Nanobody design against a GIY-YIG nuclease family protein

Target, from a Candidatus Saccharibacteria bacterium: MALSTKTNLGNHQFTGPHRDASSLPALSGVYIITRLVNNQHEIIDVGESSNIAQRIPSHDRMNQWERVANDGFHVWTLLANATQRMLIEQAHRLAYNPVCGER

Starting nanobody: QVQLQESGGGLVQAGGSLRLSCVASGRSVSGDLMVWFRQAPGKERKFVAAILRTRSRYAESVKGRFTISRDNAKNTVHLQMNSLKPEDTAVYYCHSFDVETYIQYWGKGTQVTVSS

Co-folded model of the target and the binder:
């Protein structure tokens, strides 16, 4: 399954949902956290890591995600190299203004 | 192909202000993520501010003091820097990121020096 996002002129395809840590890639990339609102995925957080599988299970905002996503949260991933992942993250934060994390 | 040219750097006393400009050529950058980075001698390049369309984000160390803006008619991005501190001394780089292709372009940088 895929999550499609838009950042102004671009479309991005995120892979997921990853509901189990074993399905997360141990690779460099961007992750998106969503909740369901009226059966639609709403982005609540965006981040980047050199190792997504390592980052997500120990994430310092996990409690924040659980609080705002009453029916659970969903993780989506897009692989990206070190020179891209911060920029992709910033573009998504600016495009979607997620409720969790940095403002 | 995009070319970025920064200007507006210089020497200023602590508490002063500078306005940096970044003029893009080659194509419109109105759809790009435009970013200012800075690099102090011997340090890694650090994020300062970014703008995509009308929304902006800032590093915590500059929030409230710096403002990023864009003038799409002139294909230009600005960084207004107020209440400057010696810690703001660095080469400031303009950066464009094509959100569709992920291609990045860098300017050559402009020196900002804040004296006490």
């Amino acid at each position: 399954m895929a999550l499609s996002t838009k950042t102004n002129l671009g479309n991005h395809q995120f892979t997921g949902p990853h509901r189990d840590a074993s399905s997360l890639p141990a690779l460099s990339g961007v992750y998106i956290i969503t909740r369901l609102v009226n059966n639609q995925h709403e982005i609540i957080d965006v981040g980047e890591s050199s190792n997504i599988a390592q980052r997500i299970p120990s994430h310092d905002r996990m409690n924040q995600w659980e609080r705002v996503a009453n029916d659970g949260f969903h993780v989506w991933t897009l692989l990206a190299n070190a020179t891209q992942r911060m920029l992709i993250e910033q573009a998504h934060r600016l495009a979607y203004n997620p409720v969790c994390g940095e403002r | 192909q995009v070319q970025l040219q920064e200007s507006g750097g210089g020497l200023v006393q602590a508490g002063g202000s500078l306005r940096l400009s970044c003029v893009a050529s080659g194509r419109s950058v109105s759809g790009d993520l435009m970013v200012w980075f800075r690099q102090a001698p011997g340090k890694e390049r650090k994020f300062v501010a970014a703008i995509l369309r009308t929304r902006s984000r800032y590093a915590e160390s500059v929030k409230g003091r710096f403002t990023i803006s864009r003038d799409n008619a002139k294909n230009t991005v600005h960084l207004q820097m107020n209440s400057l501190k010696p810690e703001d001394t660095a080469v400031y780089y303009c950066h464009s990121f094509d959100v569709e292709t992920y291609i990045q372009y860098w300017g050559k940088g402009t020196q900002v020096t804040v004296s006490s």

The site centres on a helical stretch of the target, Met86 to Tyr96, bordered by loop residues including Leu9, His12, Thr83 and Gln84. Numbering is sequential along each chain and follows no antibody scheme. Nothing here has been tested at the bench: all structures and effects on binding are computed.

Each design makes one replacement in the template, the best nanobody so far.

1. In CDR3, Phe97 rests against target Leu87 and Ile88. What does Phe97→Leu do? Result: predicted affinity is much lower, and no reliable binding mode emerges. Leucine is also hydrophobic, but may cover these two side chains less well than a broad ring.

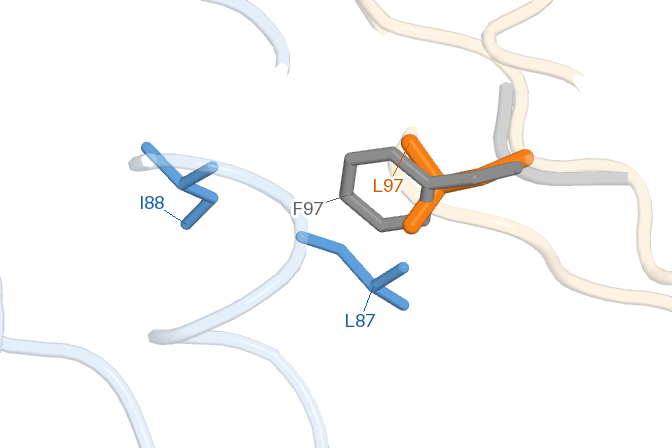
Phe97→Leu overlaid on the template's pose beside Leu87 and Ile88, with the old side chain gray, the new one orange and target residues blue. Here and below, any dashes link polar atoms that lie close in one sampled model; a bond that most other predictions lack is treated as absent in the text.

2. Ser56 in CDR2 only grazes target Leu94. How does Ser56→Gly fare? Result: it is predicted to destabilize the complex severely, leaving the pose uncertain. So little contact is at stake that added loop flexibility is the likelier cause.

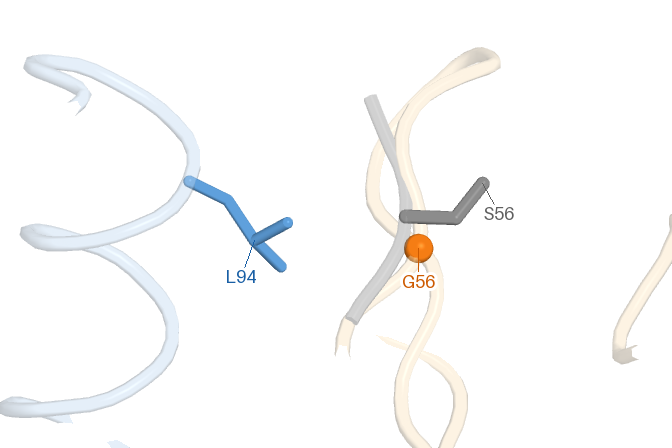
Ser56→Gly beside target Leu94.

3. Ser30 in CDR1 has no lasting contact with the target. What follows from Ser30→Leu? Result: the design underperforms badly in silico and cannot be placed with confidence. The contacts do not explain this.

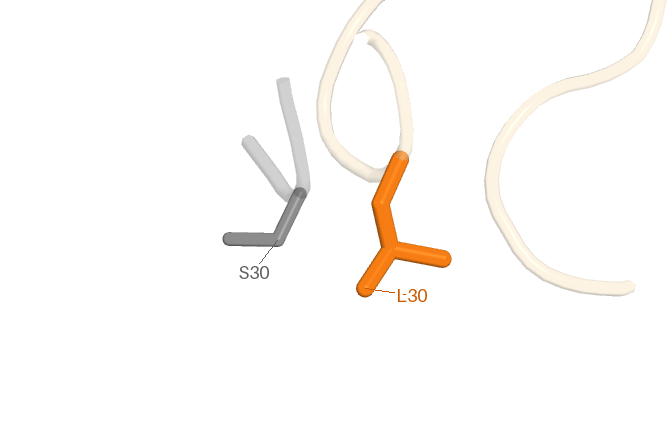
Ser30→Leu, with no target residue close enough to draw.

4. Arg55 in CDR2 lies against target Leu94 and hydrogen-bonds to the backbone of Leu94 and Ala95. What is the effect of Arg55→Gly? Result: it is predicted to be harmful, with no dependable pose. Arginine can donate hydrogen bonds to exposed carbonyls near a helix end, and glycine presumably forfeits these.

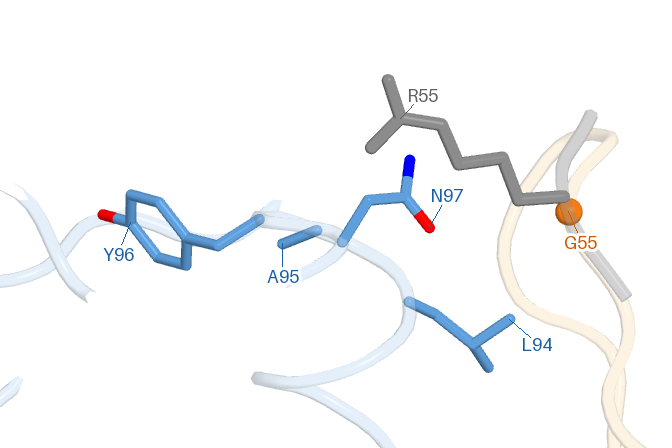
Arg55→Gly with target Leu94, Ala95, Tyr96 and Asn97.

5. Ser28 in CDR1 makes no steady contact with the target. Does Ser28→Asn matter? Result: it is predicted to be neutral, and the template keeps serine. Asn28 also stays clear, which probably explains the tolerance, while nanobody Arg57 picks up a contact with target Arg103.

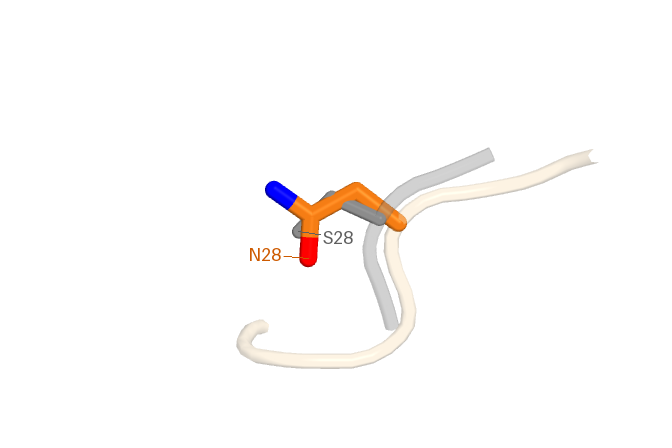
Ser28→Asn, with no target residue in drawing range.

6. Leu52 in CDR2 sits on target Ala91 and Leu94. What happens with Leu52→Val? Result: predicted affinity falls sharply, and the placement is unreliable. Valine may be too short to reach this hydrophobic face of the helix.

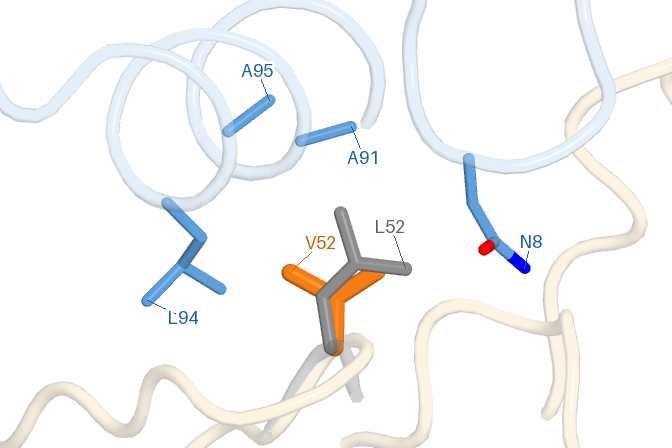
Leu52→Val overlaid on the template's pose, with target Asn8, Ala91, Leu94 and Ala95.

7. Asp32 in CDR1 does not consistently touch the target. How does Asp32→His perform? Result: it is predicted to be strongly deleterious, and no convincing pose is found. No lost contact accounts for this, though the aspartate might help shape its loop.

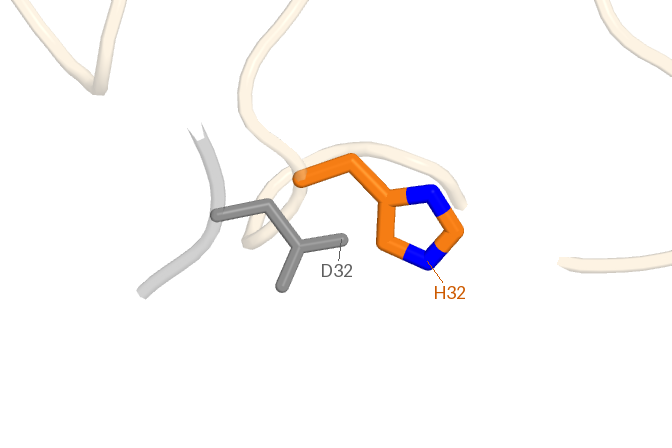
Asp32→His, with no target residue near enough to show.

8. What does Leu52→Phe do at the CDR2 position that contacts target Ala91 and Leu94? Result: it is predicted to stabilize the complex, and this design becomes the template. Phe52 meets target Leu9, Leu94 and Ala95, so the ring probably helps by spanning helix and neighbouring loop. Nanobody Tyr102 gains target Leu78, while Arg53, Val99 and Glu100 lose their packing against target Asn8, Thr7 and Gly10, respectively.

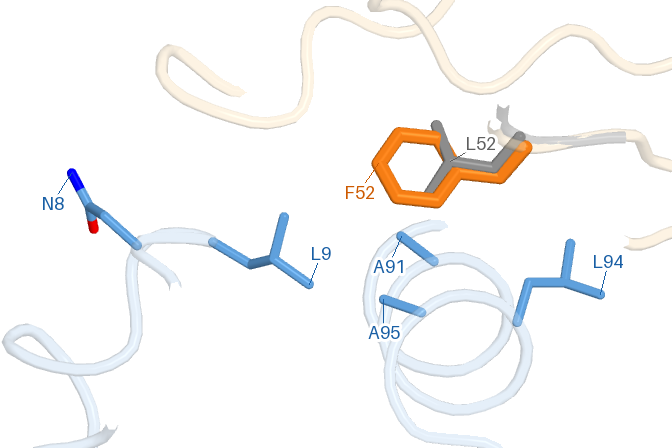
Leu52→Phe with target Asn8, Leu9, Ala91, Leu94 and Ala95.

9. Glu100 in CDR3 now has no steady partner on the target. What comes of Glu100→Met? Result: predicted affinity is about the same, so glutamate stays. Met100 touches target Gly10, and both Tyr102 and the backbone of Val99 hydrogen-bond to target His12, while Tyr102 leaves target Leu78. These rearrangements appear to bring no net gain.

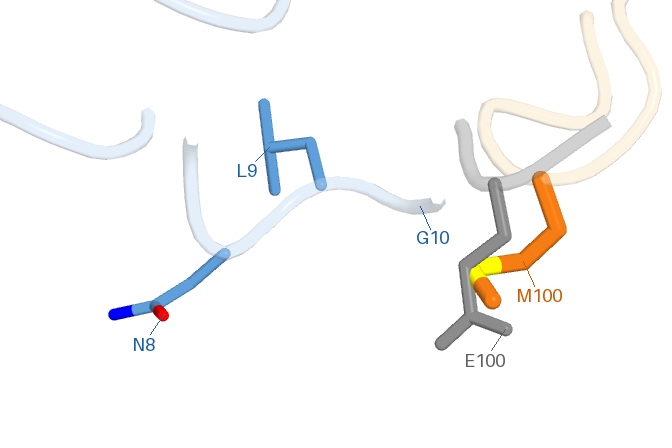
Glu100→Met with target Asn8, Leu9 and Gly10.

10. Phe52 lies against target Leu9, Leu94 and Ala95. How does Phe52→Trp compare? Result: it underperforms by a wide margin in silico, without a trustworthy pose. Taken with valine and leucine, this suggests a space that one ring fills well and a double ring overfills.

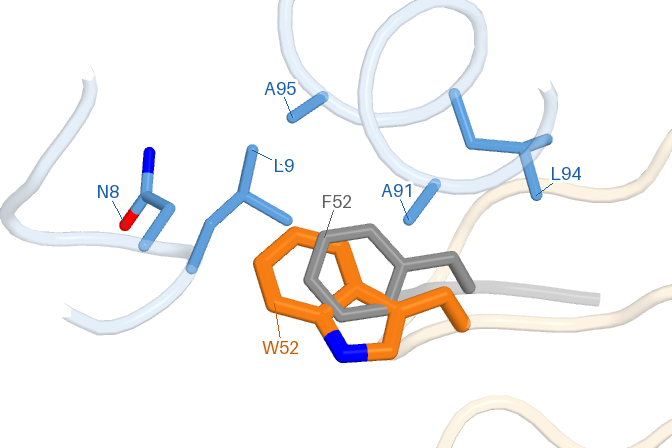
Phe52→Trp with target Asn8, Leu9, Ala91, Leu94 and Ala95.

11. Leu33 in CDR1 contacts target Leu87, Gln90 and Ala91. What does Leu33→Val change? Result: it is predicted to be harmless but no improvement, and leucine stays. Val33 retains only Ala91, and the pose shifts. Nanobody Phe97 and Val99 gain target Ala91, and Val99 also reaches Ala95. This may offset the contacts that Phe37, Phe52 and Gln104 lose with target Met86, Leu9 and Leu87, respectively.

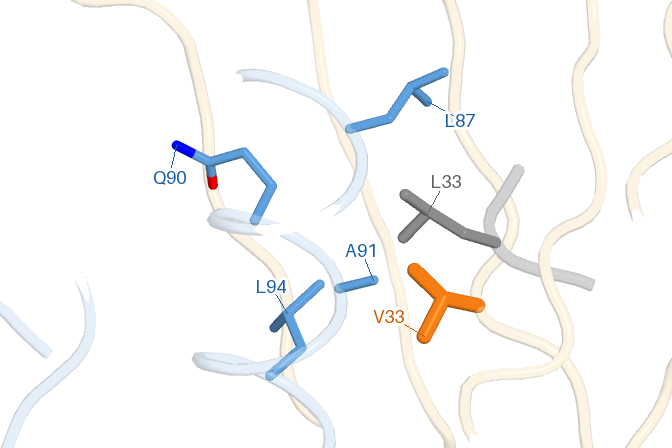
Leu33→Val with target Leu87, Gln90, Ala91 and Leu94.

12. Phe97 still covers target Leu87 and Ile88. What is the effect of Phe97→Asn? Result: it is predicted to be very harmful, and the binding mode is unresolved. A small polar amide is probably a poor partner for two aliphatic side chains.

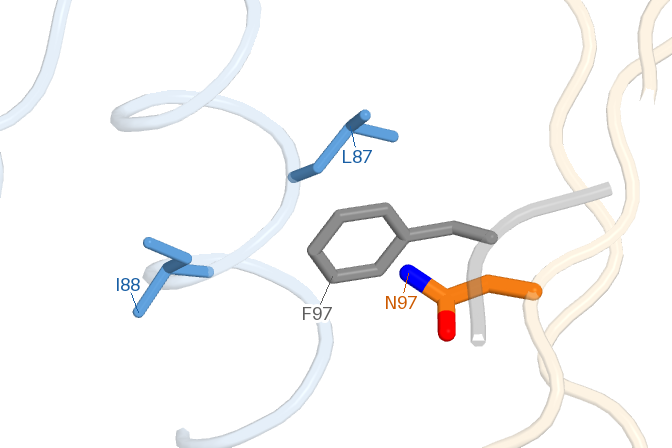
Phe97→Asn with target Leu87 and Ile88.

13. Val99 in CDR3 touches target Leu9. How does Val99→Leu fare? Result: predicted affinity is far lower, with no well-defined pose. The longer side chain may crowd the target, or the loop may depend on valine's branching near the backbone.

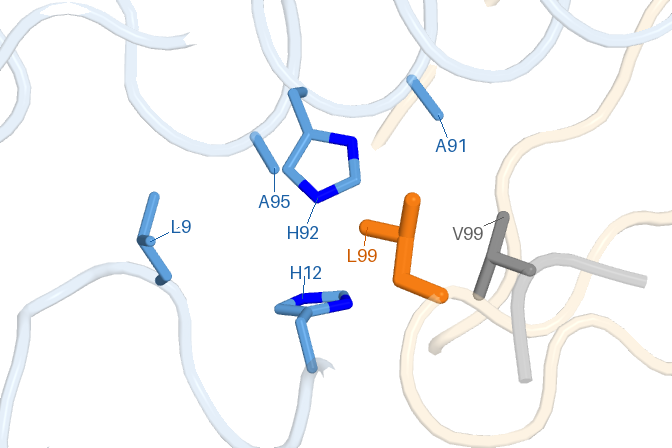
Val99→Leu with target Leu9, His12, Ala91, His92 and Ala95.

14. What follows from Leu33→Phe, where leucine meets target Leu87, Gln90 and Ala91? Result: it is predicted to destabilize the complex greatly, and the nanobody finds no convincing position. Since valine is tolerated, the ring is probably too bulky this close to the helix.

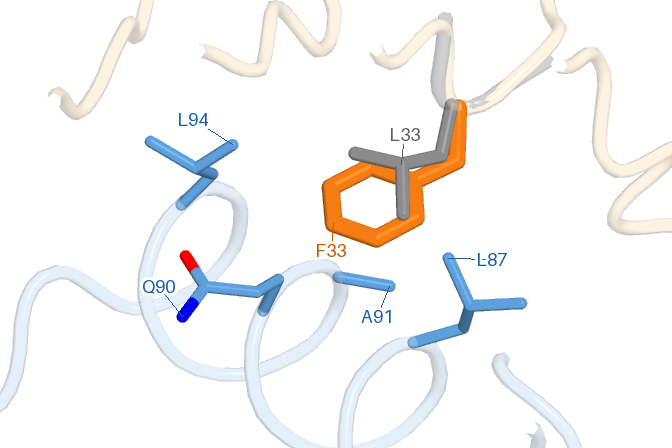
Leu33→Phe overlaid on the template's pose, with target Leu87, Gln90, Ala91 and Leu94.

15. With Phe52 in the template, what does Phe97→Leu do at the contact with target Leu87 and Ile88? Result: it is predicted to be deleterious, though less drastically than in design 1. Leu97 keeps both partners, and nanobody Glu100 and Tyr102 gain contacts in the target loop from Leu9 to Gln13. However, Arg55 and Arg57 lose hydrogen bonds to the backbone of target Ala95 and Glu102, respectively. The ring may help seat the wider interface.

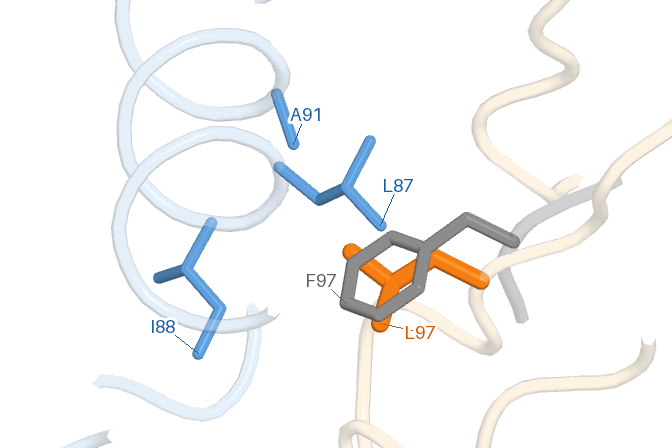
Phe97→Leu with target Leu87, Ile88 and Ala91.

16. Tyr102 in CDR3 leans on target Leu78 and Ile88. How does Tyr102→Leu perform? Result: predicted affinity is essentially unchanged, and the template stands. Leu102 touches target His12 and Ile88, the backbone of Val99 hydrogen-bonds to His12, and Glu100 regains target Gly10. An aromatic ring seems dispensable here.

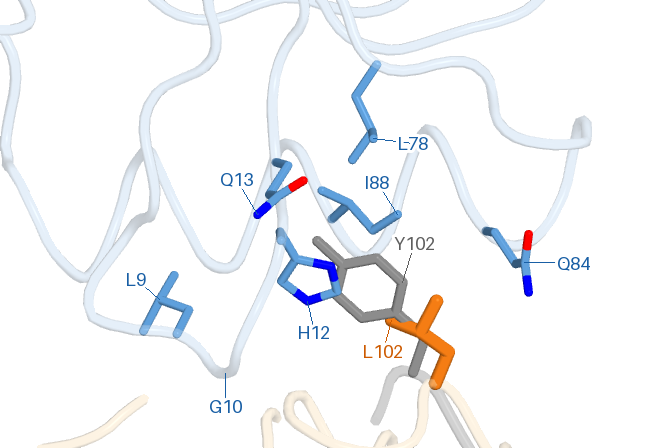
Tyr102→Leu with target Leu9, Gly10, His12, Gln13, Leu78, Gln84 and Ile88.

17. Gln104 in CDR3 rests on target Leu87. What happens with Gln104→His? Result: the design falls far behind in silico, and its pose is in doubt. A rigid ring may not fit where the flexible glutamine lies, which in the starting design also hydrogen-bonds to the backbone of target Thr83.

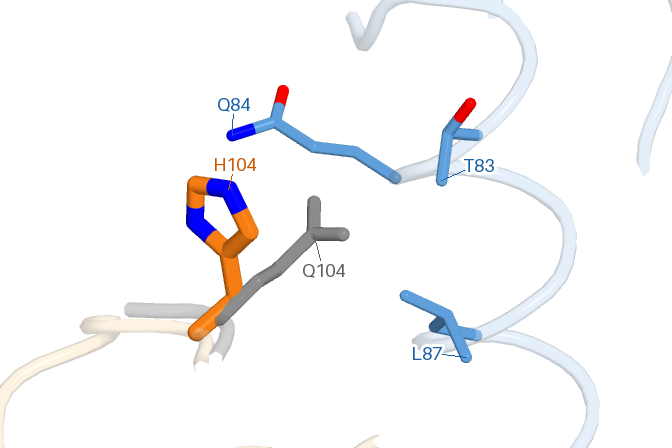
Gln104→His overlaid on the template's pose, with target Thr83, Gln84 and Leu87.

18. What comes of Tyr102→Asp, where tyrosine contacts target Leu78 and Ile88? Result: it is predicted to be beneficial and becomes the template. Asp102 nestles against target His12 and Gln84, hydrogen-bonding to His12 and, through its own backbone, to Gln84. Nanobody Phe52 also gains target Ala91. A short hydrogen-bond acceptor seems to suit these polar neighbours better than tyrosine or leucine does.

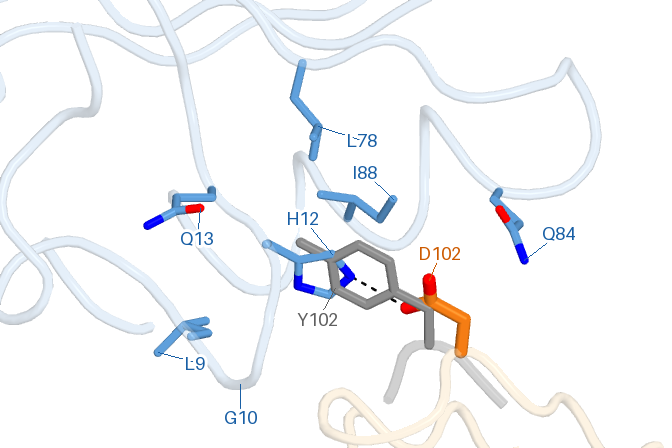
Tyr102→Asp with target Leu9, Gly10, His12, Gln13, Leu78, Gln84 and Ile88.

19. Arg57 in CDR2 hydrogen-bonds to target Gln90 and lies against the like-charged target Arg93. What does Arg57→Asn do? Result: it is predicted to be neutral, so arginine stays. Asn57 keeps the bond to Gln90 and loses touch with Arg93. Relief from repulsion may balance the lost packing.

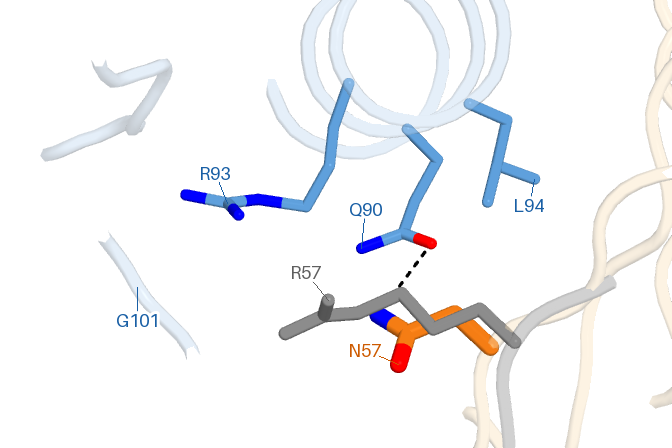
Arg57→Asn with target Gln90, Arg93, Leu94 and Gly101.

The best nanobody overall is design 18, carrying Leu52→Phe and Tyr102→Asp. It far outperforms the start in silico, although its predicted interface is only moderately confident.

Final nanobody: QVQLQESGGGLVQAGGSLRLSCVASGRSVSGDLMVWFRQAPGKERKFVAAIFRTRSRYAESVKGRFTISRDNAKNTVHLQMNSLKPEDTAVYYCHSFDVETDIQYWGKGTQVTVSS

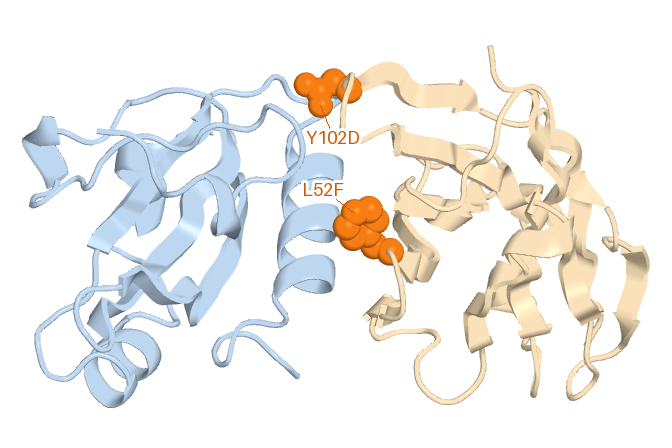
The final complex, with the target pale blue, the nanobody pale orange and side chains that differ from the start as orange spheres.

The predictions favor closely sized hydrophobic side chains along the target helix: Phe97 over target Leu87 and Ile88, leucine or valine at nanobody position 33 against Ala91, and Phe52 bridging target Leu9, Ala91, Leu94 and Ala95. Framework Phe37 and Phe47 cover target Met86, and nanobody His95 meets Leu87, though these positions are untested.

Around this core, the predictions favor polar partners: Asp102 for target His12 and Gln84, Gln104 for the Thr83 backbone, Arg55 for the Leu94 and Ala95 backbone, and arginine or asparagine at nanobody position 57 for target Gln90.

In the nanobody, they argue against valine or tryptophan at 52, leucine or asparagine at 97, phenylalanine at 33, leucine at 99, histidine at 104, and glycine at 55 or 56. Positions away from the target need care too: Ser28→Asn is tolerated, but Ser30→Leu and Asp32→His are both predicted to weaken binding greatly.